# Reshaping a minibinder's interface with a bacterial nucleotidyltransferase

The target is a bacterial nucleotidyltransferase, or possibly one domain of it: MPAQEIAAFCRRHGVARLALFGSILRDDFGPESDVDVFVEFHPYVRHSPLDLGGMRVELRQLLGRQAGLETLEDLCDQVVQEAKTLCAA

The starting binder is a helical miniprotein of 89 residues: MSRAARILARLAEGFEKTSDPEHKFLILEIMVTAARESPRYMRQIMMLAARKMGEEGLRKLLERLRRRGFSEEELKRLEEMFRSIKASN

Computed backbone of the complex, before any changes:
Amino acid sequence: MPAQEIAAFCRRHGVARLALFGSILRDDFGPESDVDVFVEFHPYVRHSPLDLGGMRVELRQLLGRQAGLETLEDLCDQVVQEAKTLCAA
Amino acid sequence: MSRAARILARLAEGFEKTSDPEHKFLILEIMVTAARESPRYMRQIMMLAARKMGEEGLRKLLERLRRRGFSEEELKRLEEMFRSIKASN
Repeated sequence: MPAQEIAAFCRRHGVARLALFGSILRDDFGPESDVDVFVEFHPYVRHSPLDLGGMRVELRQLLGRQAGLETLEDLCDQVVQEAKTLCAA
Repeated sequence: MSRAARILARLAEGFEKTSDPEHKFLILEIMVTAARESPRYMRQIMMLAARKMGEEGLRKLLERLRRRGFSEEELKRLEEMFRSIKASN
């Protein structure tokens, strides 16, 4: 785990907290396993879809493997949107 | 399954699989924060928490949530939910 590089990544992108999850936490994690990364940004920090894509590329390089990126802001939005998704379709 | 449900399920797996107590609390804090507006997801998360921790764990979780700005009313509801789940076992 490149702790200093992860810390620098967080500073560059306004990431307040970062957690690894998914297959990295399982006994069958290996050289070909993907890593899921969860981030929470500092308040009022905003990122475009292009910024998020760039962050994924950086994470792949830092971690040496494919990396998924999820954000707390998107998850919160998805939970709220799910409650609002009604028959008006 | 919805995107919110898929992400929350992966976080729940991470919570169950990690052996690092600080990592467990970080993941749990993320899930509770994301489910703040969904009583259904919140109950599922609190059922998971109640299965894996006792009163000391609950106290630590509530303190983390207080730091994130959960109101005392919200914390009391979570506390009651957790204890109700424990009592039903």

The site on the target spans strands (Arg17, Ala19, Leu20, Asp36, Phe38, Glu40, Glu70), a loop region (Phe21 to Arg26) and a helical stretch (Leu72 to Leu86). Exposed hydrophobic side chains lie among charged ones, and the binder meets them mainly with its first two helices.

Every structure here is a model's prediction, and every effect comes from scoring it, with nothing measured. Each step mutates the best binder so far, called the incumbent, and is judged against it.

## The two main helices

Step 1 puts tyrosine in place of Arg3, methionine in place of Ala4 and aspartate in place of Ser38. Predicted binding is much weaker, and the starting design remains the incumbent. Originally, Arg3 forms salt bridges with the target's Glu70 and Asp74, Ala4 rests against its Gln78 and Val79, and Ser38 grazes Val79. The variant cannot be placed reliably on the target. Losing the positive charge or crowding a snug spot could be responsible, but the mutations are not tested separately.

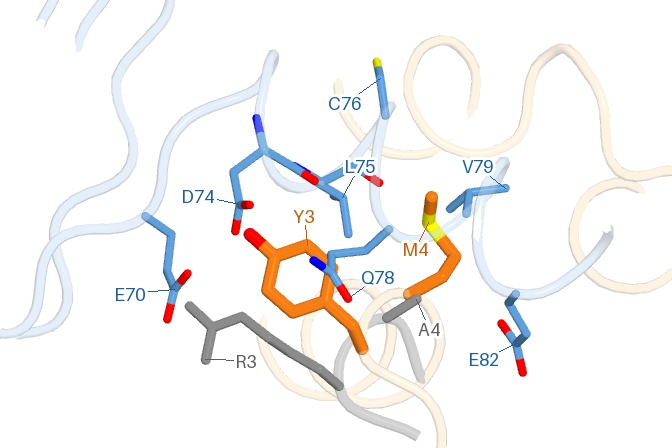
Tyrosine and methionine in place of Arg3 and Ala4, laid onto the earlier pose near the target's Glu70, Asp74, Gln78 and Val79, with old side chains gray, new ones orange and target residues blue. Only one of the repeated predictions is pictured each time, with dashes for its possible hydrogen bonds; some don't hold up in repeat predictions, and the text doesn't count them.

Step 2 brings arginine in place of Gly14, methionine in place of Ile30 and leucine in place of Arg64. Predicted affinity falls, so none is kept. Where glycine hardly reaches the target, Arg14 lies against its Phe21 and Leu25 and hydrogen-bonds to its Leu20 backbone. The binder's His23 loses its own bond to that backbone, however, so the gain may be only an exchange. Met30 still meets the target's Phe38, and Leu64 removes a positive charge near the target's Arg17. Which mutation costs most is unclear.

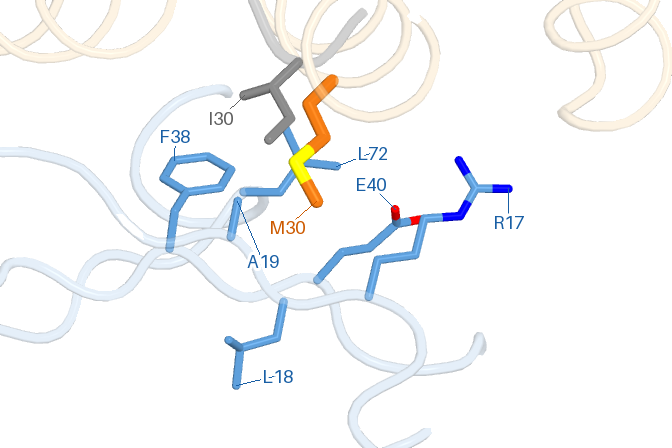
Methionine in place of Ile30, with the target's Ala19, Phe38 and Leu72.

Step 3 has glycine in place of Lys17, aspartate in place of Glu22 and leucine in place of Ile27. Predicted binding is improved, and this variant becomes the incumbent. Gly17 gives up most of lysine's contact with the target's Leu25, and neither acid at binder position 22 has a lasting partner. Isoleucine only brushes Leu25, whereas Leu27 lightly touches the target's Ala19, Leu20, Phe21 and Leu25. Leucine may fit this hydrophobic patch better, but such faint contacts do not explain the gain.

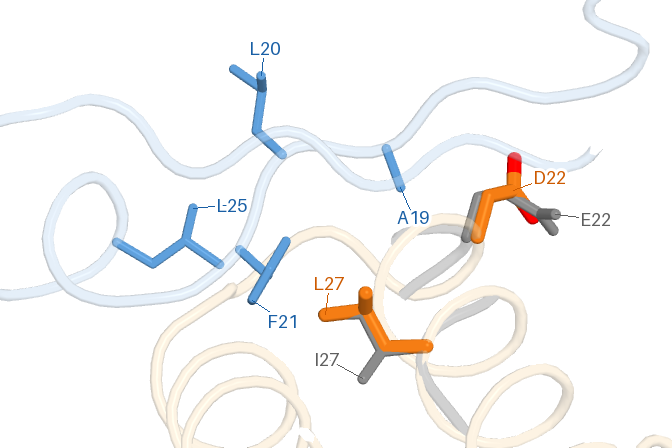
Leucine in place of Ile27 and aspartate in place of Glu22, with the target's Ala19, Leu20, Phe21 and Leu25.

In step 4, aspartate in place of Glu13 leaves predicted binding essentially unchanged, and the incumbent stays. Glutamate lies along the target's Arg26 and forms a salt bridge with it, while aspartate, one carbon shorter, makes no stable contact. The bridge seems to contribute little here, as is common for ion pairs exposed to water.

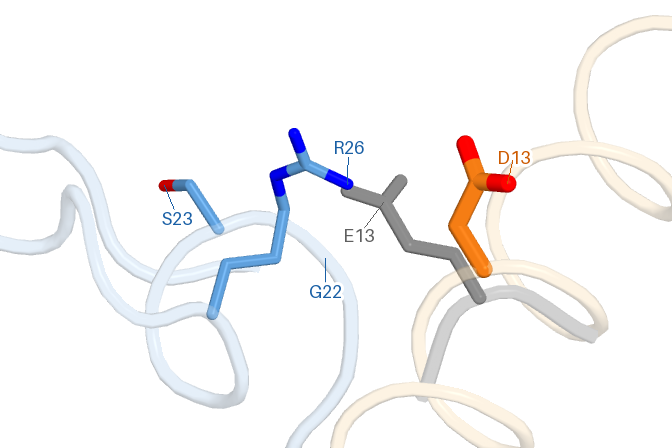
Aspartate in place of Glu13, with the target's Gly22, Ser23 and Arg26.

## The edge beside the target's helical stretch

Step 5 tries glutamine in place of Arg40, on the binder's third helix. Predicted affinity holds roughly level, and arginine is retained. Although Arg40 pairs with the target's Glu82 in the starting design, in the incumbent it merely skims the target's Leu86. Glutamine finds no regular partner, but there is little to lose.

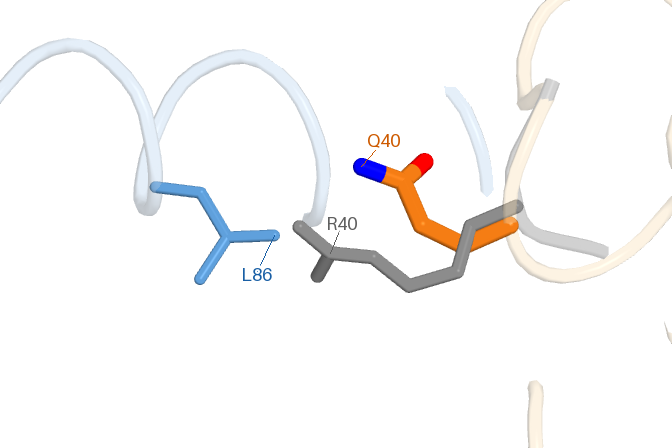
Glutamine in place of Arg40, with the target's Leu86.

With histidine in place of Tyr41, step 6 is inferior by the score and is dropped. Tyrosine sits against the target's Val79 and Glu82 and hydrogen-bonds to Glu82. Histidine preserves the bond but loses the packing. Because this mutation comes alone, it suggests that the larger ring's coverage of the surface matters beyond the hydrogen bond.

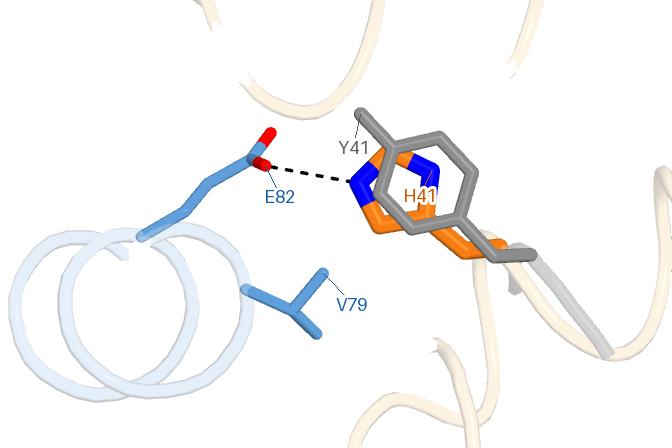
Histidine in place of Tyr41, with the target's Val79 and Glu82.

Step 7 combines alanine in place of Glu13 with proline in place of Ser38. Predicted binding is sharply reduced, and both are discarded. Ala13 gives up the salt bridge to the target's Arg26, yet Pro38 presses on the target's Val79 and Val80 more than serine does, and the binder's Arg40 regains its bridge to Glu82. The contacts alone do not account for so large a drop. Since losing the Arg26 bridge is tolerated in step 4, proline's constraint on the binder's loop is a plausible suspect.

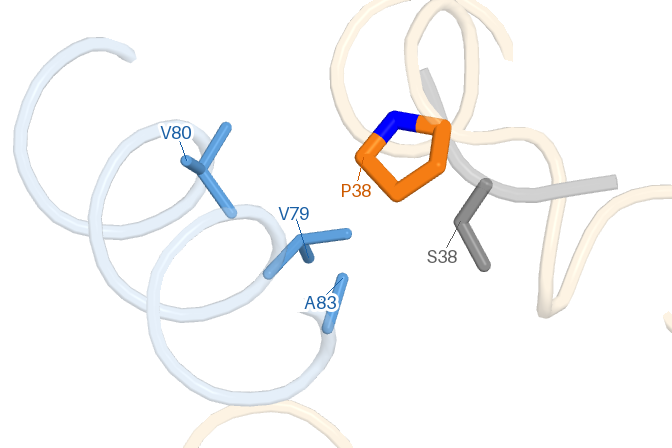
Proline in place of Ser38, with the target's Val79, Val80 and Ala83.

## The central face and the target's loop

Step 8 places arginine in place of Ile7 and glutamate in place of Ile30. Predicted affinity falls steeply, leaving the incumbent as it is. Ile7 normally lies against the target's Glu70 and Leu75, and Ile30 against its Phe38. Neither replacement keeps a contact, and the binder adopts a different pose. Burying charges against hydrophobic side chains costs them their water, which probably makes the original pose unfavorable.

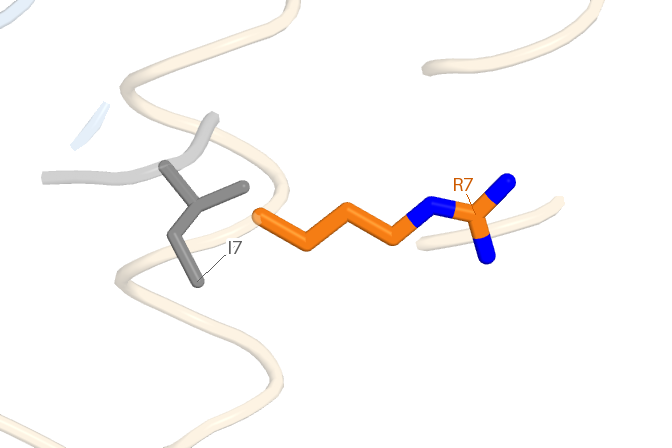
Arginine in place of Ile7, with the old binder laid onto the new pose and no target residue near enough to draw.

Tyrosine in place of Gly17, in step 9, makes no real difference to predicted binding and is not adopted. The ring reaches the target's Leu25 and Arg26, where glycine offers only a light touch on Leu25. Meanwhile the binder's Thr18 loses its contact with Leu25, so the two effects may cancel.

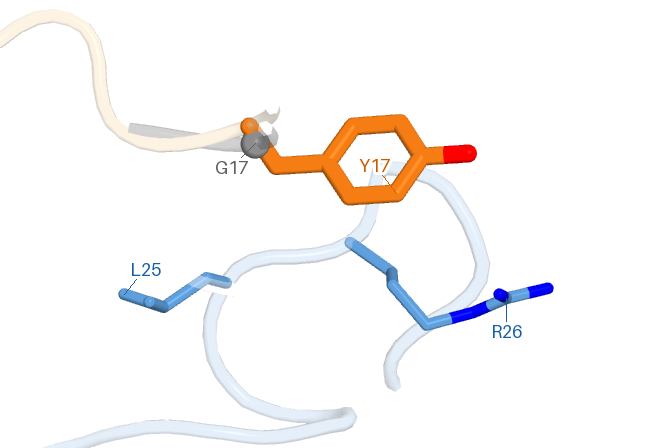
Tyrosine in place of Gly17, with the target's Leu25 and Arg26.

Step 10 introduces lysine in place of Leu11 and valine in place of Thr33. The pair is far inferior by the score, and the incumbent stands. Leu11 nestles against the target's Phe21 and Phe38, and Thr33 against its Leu72, but the variant has no trustworthy pose. Valine is close to threonine in shape, so a charge driven against two aromatic rings is the likelier cause, though it is not isolated.

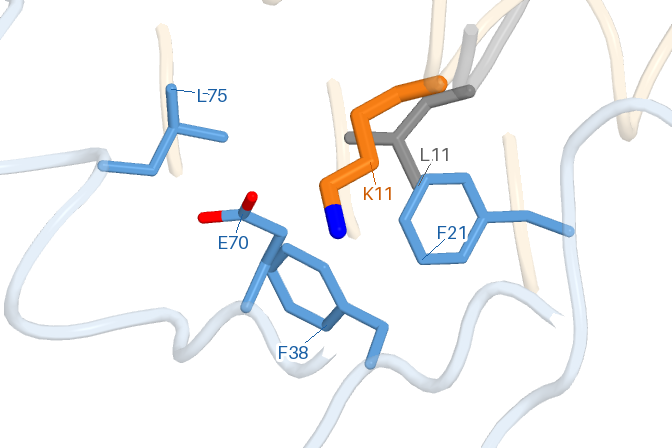
Lysine in place of Leu11, laid onto the earlier pose by the target's Phe21, Phe38, Glu70 and Leu75.

## Around the target's strands

Step 11 uses tyrosine in place of Leu26 and serine in place of Glu29. Predicted binding is stronger, and both pass into a new incumbent. Leucine touches only the target's Ala19, while tyrosine also lies against its Arg17 and hydrogen-bonds to its Glu40. A ring with a polar tip seems well matched to a hydrophobic spot bordered by charges. Ser29 abandons glutamate's salt bridge to Arg17, but the binder's Asp22 takes up that role. The binder's Arg68 also no longer sits near Arg17, although its Thr33 loses contact with the target's Leu72. The credit belongs to the two mutations together.

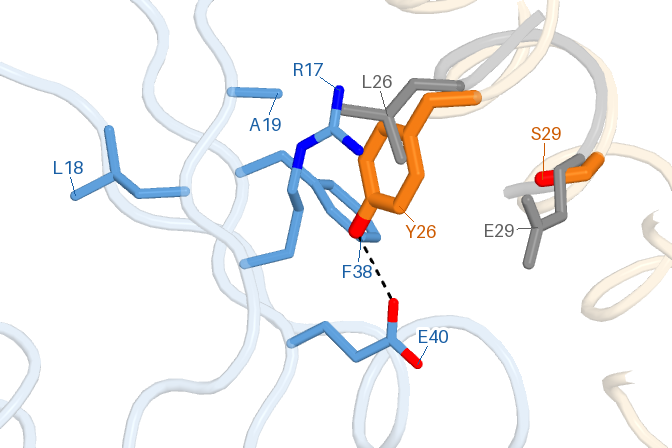
Tyrosine in place of Leu26 and serine in place of Glu29, with the target's Arg17, Ala19, Phe38 and Glu40.

Step 12 puts aspartate in place of Tyr26 and isoleucine in place of Ala34. Predicted binding is far weaker, so neither survives. Asp26 scarcely reaches the target's Arg17 and forfeits tyrosine's contacts with Ala19 and Glu40. Ile34 meets the target's Leu75 as alanine does, but the binder's Ala4 and Leu8 lose their hold on Val79 and Leu75, respectively. The extra bulk may wedge the first helix away, compounding the loss of the ring.

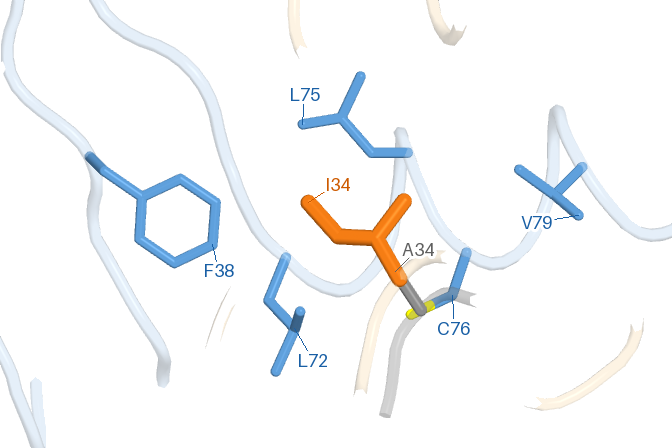
Isoleucine in place of Ala34, with the target's Phe38, Leu72, Leu75 and Val79.

Glutamate in place of Asp22 is step 13. Predicted affinity is about the same, and aspartate stays. Both acids form a salt bridge with the target's Arg17, so either length appears to serve.

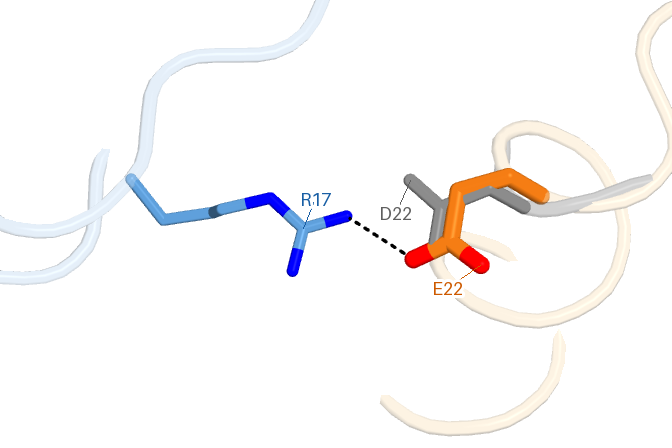
Glutamate in place of Asp22, with the target's Arg17.

## The loop and its neighboring surfaces

Step 14 returns to aspartate in place of Glu13. This time predicted affinity rises, and the variant takes over as incumbent. Both acids rest against the target's Gly22 and Arg26, but aspartate lacks the salt bridge. Elsewhere, the binder's Thr33 recovers its contact with the target's Leu72. The shorter side chain may let the binder settle differently, though the contacts explain this only partly. The mutation is neutral in step 4, so its effect depends on the surrounding sequence.

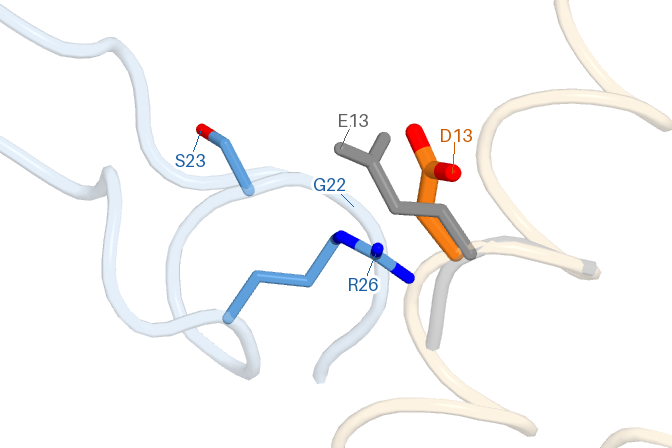
Aspartate in place of Glu13, with the target's Gly22, Ser23 and Arg26.

Step 15 pairs phenylalanine in place of Leu27 with lysine in place of Arg68. Predicted binding is greatly reduced, and the incumbent holds. Lys68 preserves the salt bridge to the target's Glu40, and Phe27 adds the target's Ala19 and Leu25 to leucine's contact with Phe21. However, the binder's Arg10 loses a backbone hydrogen bond to the target's Gly22 while gaining a bridge to Glu70, and Asp13 comes away from the loop. The larger ring may be propping the interface open.

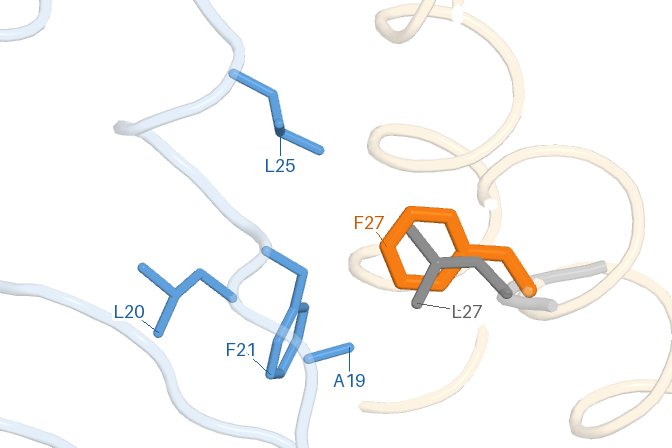
Phenylalanine in place of Leu27, with the target's Ala19, Leu20, Phe21 and Leu25.

Step 16 has glycine in place of Arg3, arginine in place of Tyr26 and valine in place of Ile30. Predicted binding is much weaker, and all are rejected. No dependable pose emerges. Glycine cannot bridge to the target's Glu70 and Asp74, the new arginine would face the like charge of its Arg17, and valine offers less surface to its Phe38. Any of these could contribute.

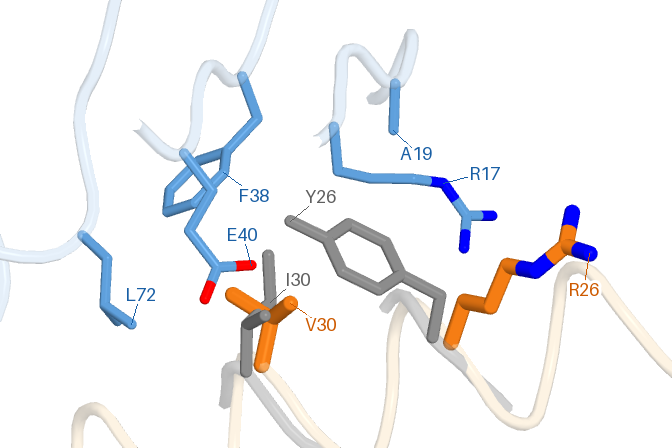
Arginine in place of Tyr26 and valine in place of Ile30, laid onto the earlier pose by the target's Arg17, Ala19, Phe38 and Glu40.

Step 17 tries glutamate in place of Gly17, leucine in place of Tyr26 and phenylalanine in place of Tyr41. Predicted affinity falls, and the incumbent is kept. Glu17 makes fuller contact with the target's Leu25 and Arg26, but the binder's Arg10 and Asp13 lose contacts with that loop. Leu26 retains only the target's Ala19, and Phe41 keeps its packing without the hydrogen bond to the target's Glu82. Losing both tyrosine hydroxyls may matter, although no single cause can be assigned.

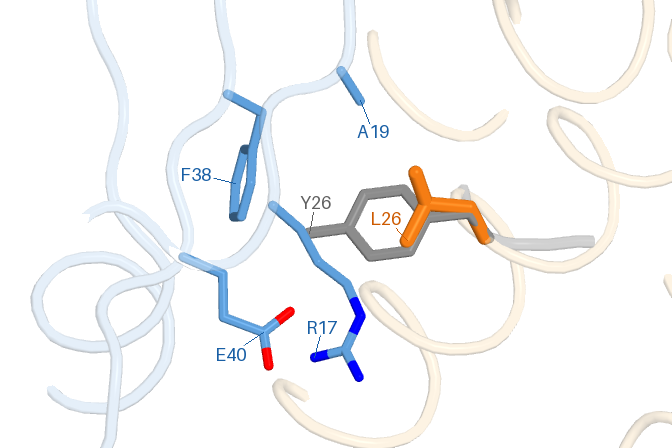
Leucine in place of Tyr26, with the target's Arg17, Ala19, Phe38 and Glu40.

## What the target asks of a binder

The best design overall is the incumbent from step 14, carrying Asp13, Gly17, Asp22, Tyr26, Leu27 and Ser29. Its modelled interface is confident, and its predicted binding is far stronger than the starting design's.

Its sequence is: MSRAARILARLADGFEGTSDPDHKFYLLSIMVTAARESPRYMRQIMMLAARKMGEEGLRKLLERLRRRGFSEEELKRLEEMFRSIKASN

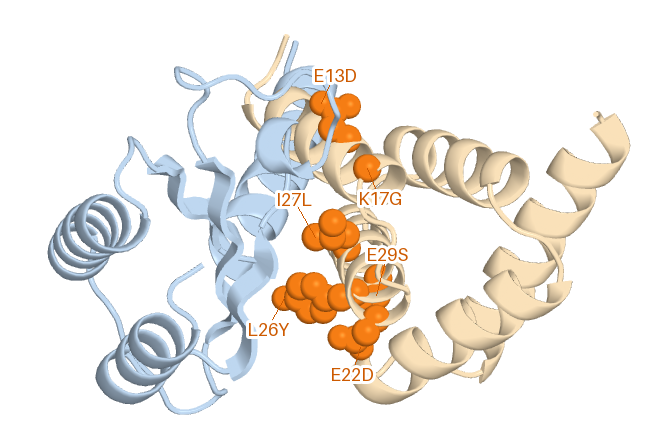
The whole final complex, with the target pale blue, the binder pale orange and side chains that differ from the start as orange spheres.

The predictions favor a hydrophobic center, with the binder's Ile7, Leu8, Leu11, Leu27 and Ile30 covering the target's Phe21, Phe38 and Leu75. Small alanines suit binder positions 4 and 34. At the borders, they favor tyrosine at binder position 26, reaching the target's Arg17, Ala19 and Glu40, and at 41, against its Val79 and Glu82.

Around that center, the favored arrangement sets the binder's Arg3 by the target's Glu70 and Asp74, and either acid at binder position 22 by its Arg17. The binder's Arg10, His23 and a short Asp13 hold the region from the target's Leu20 to Arg26. Binder positions 17 and 40 appear more tolerant.

The predictions argue against charges at binder positions 7, 11 and 30, removal of Arg3 or either tyrosine, extra bulk at 4, 27 or 34, and proline at 38. Most of these warnings come from combined mutations and remain inferences. Additional contacts are not enough in themselves: here they often come at the expense of others, particularly along the target's loop.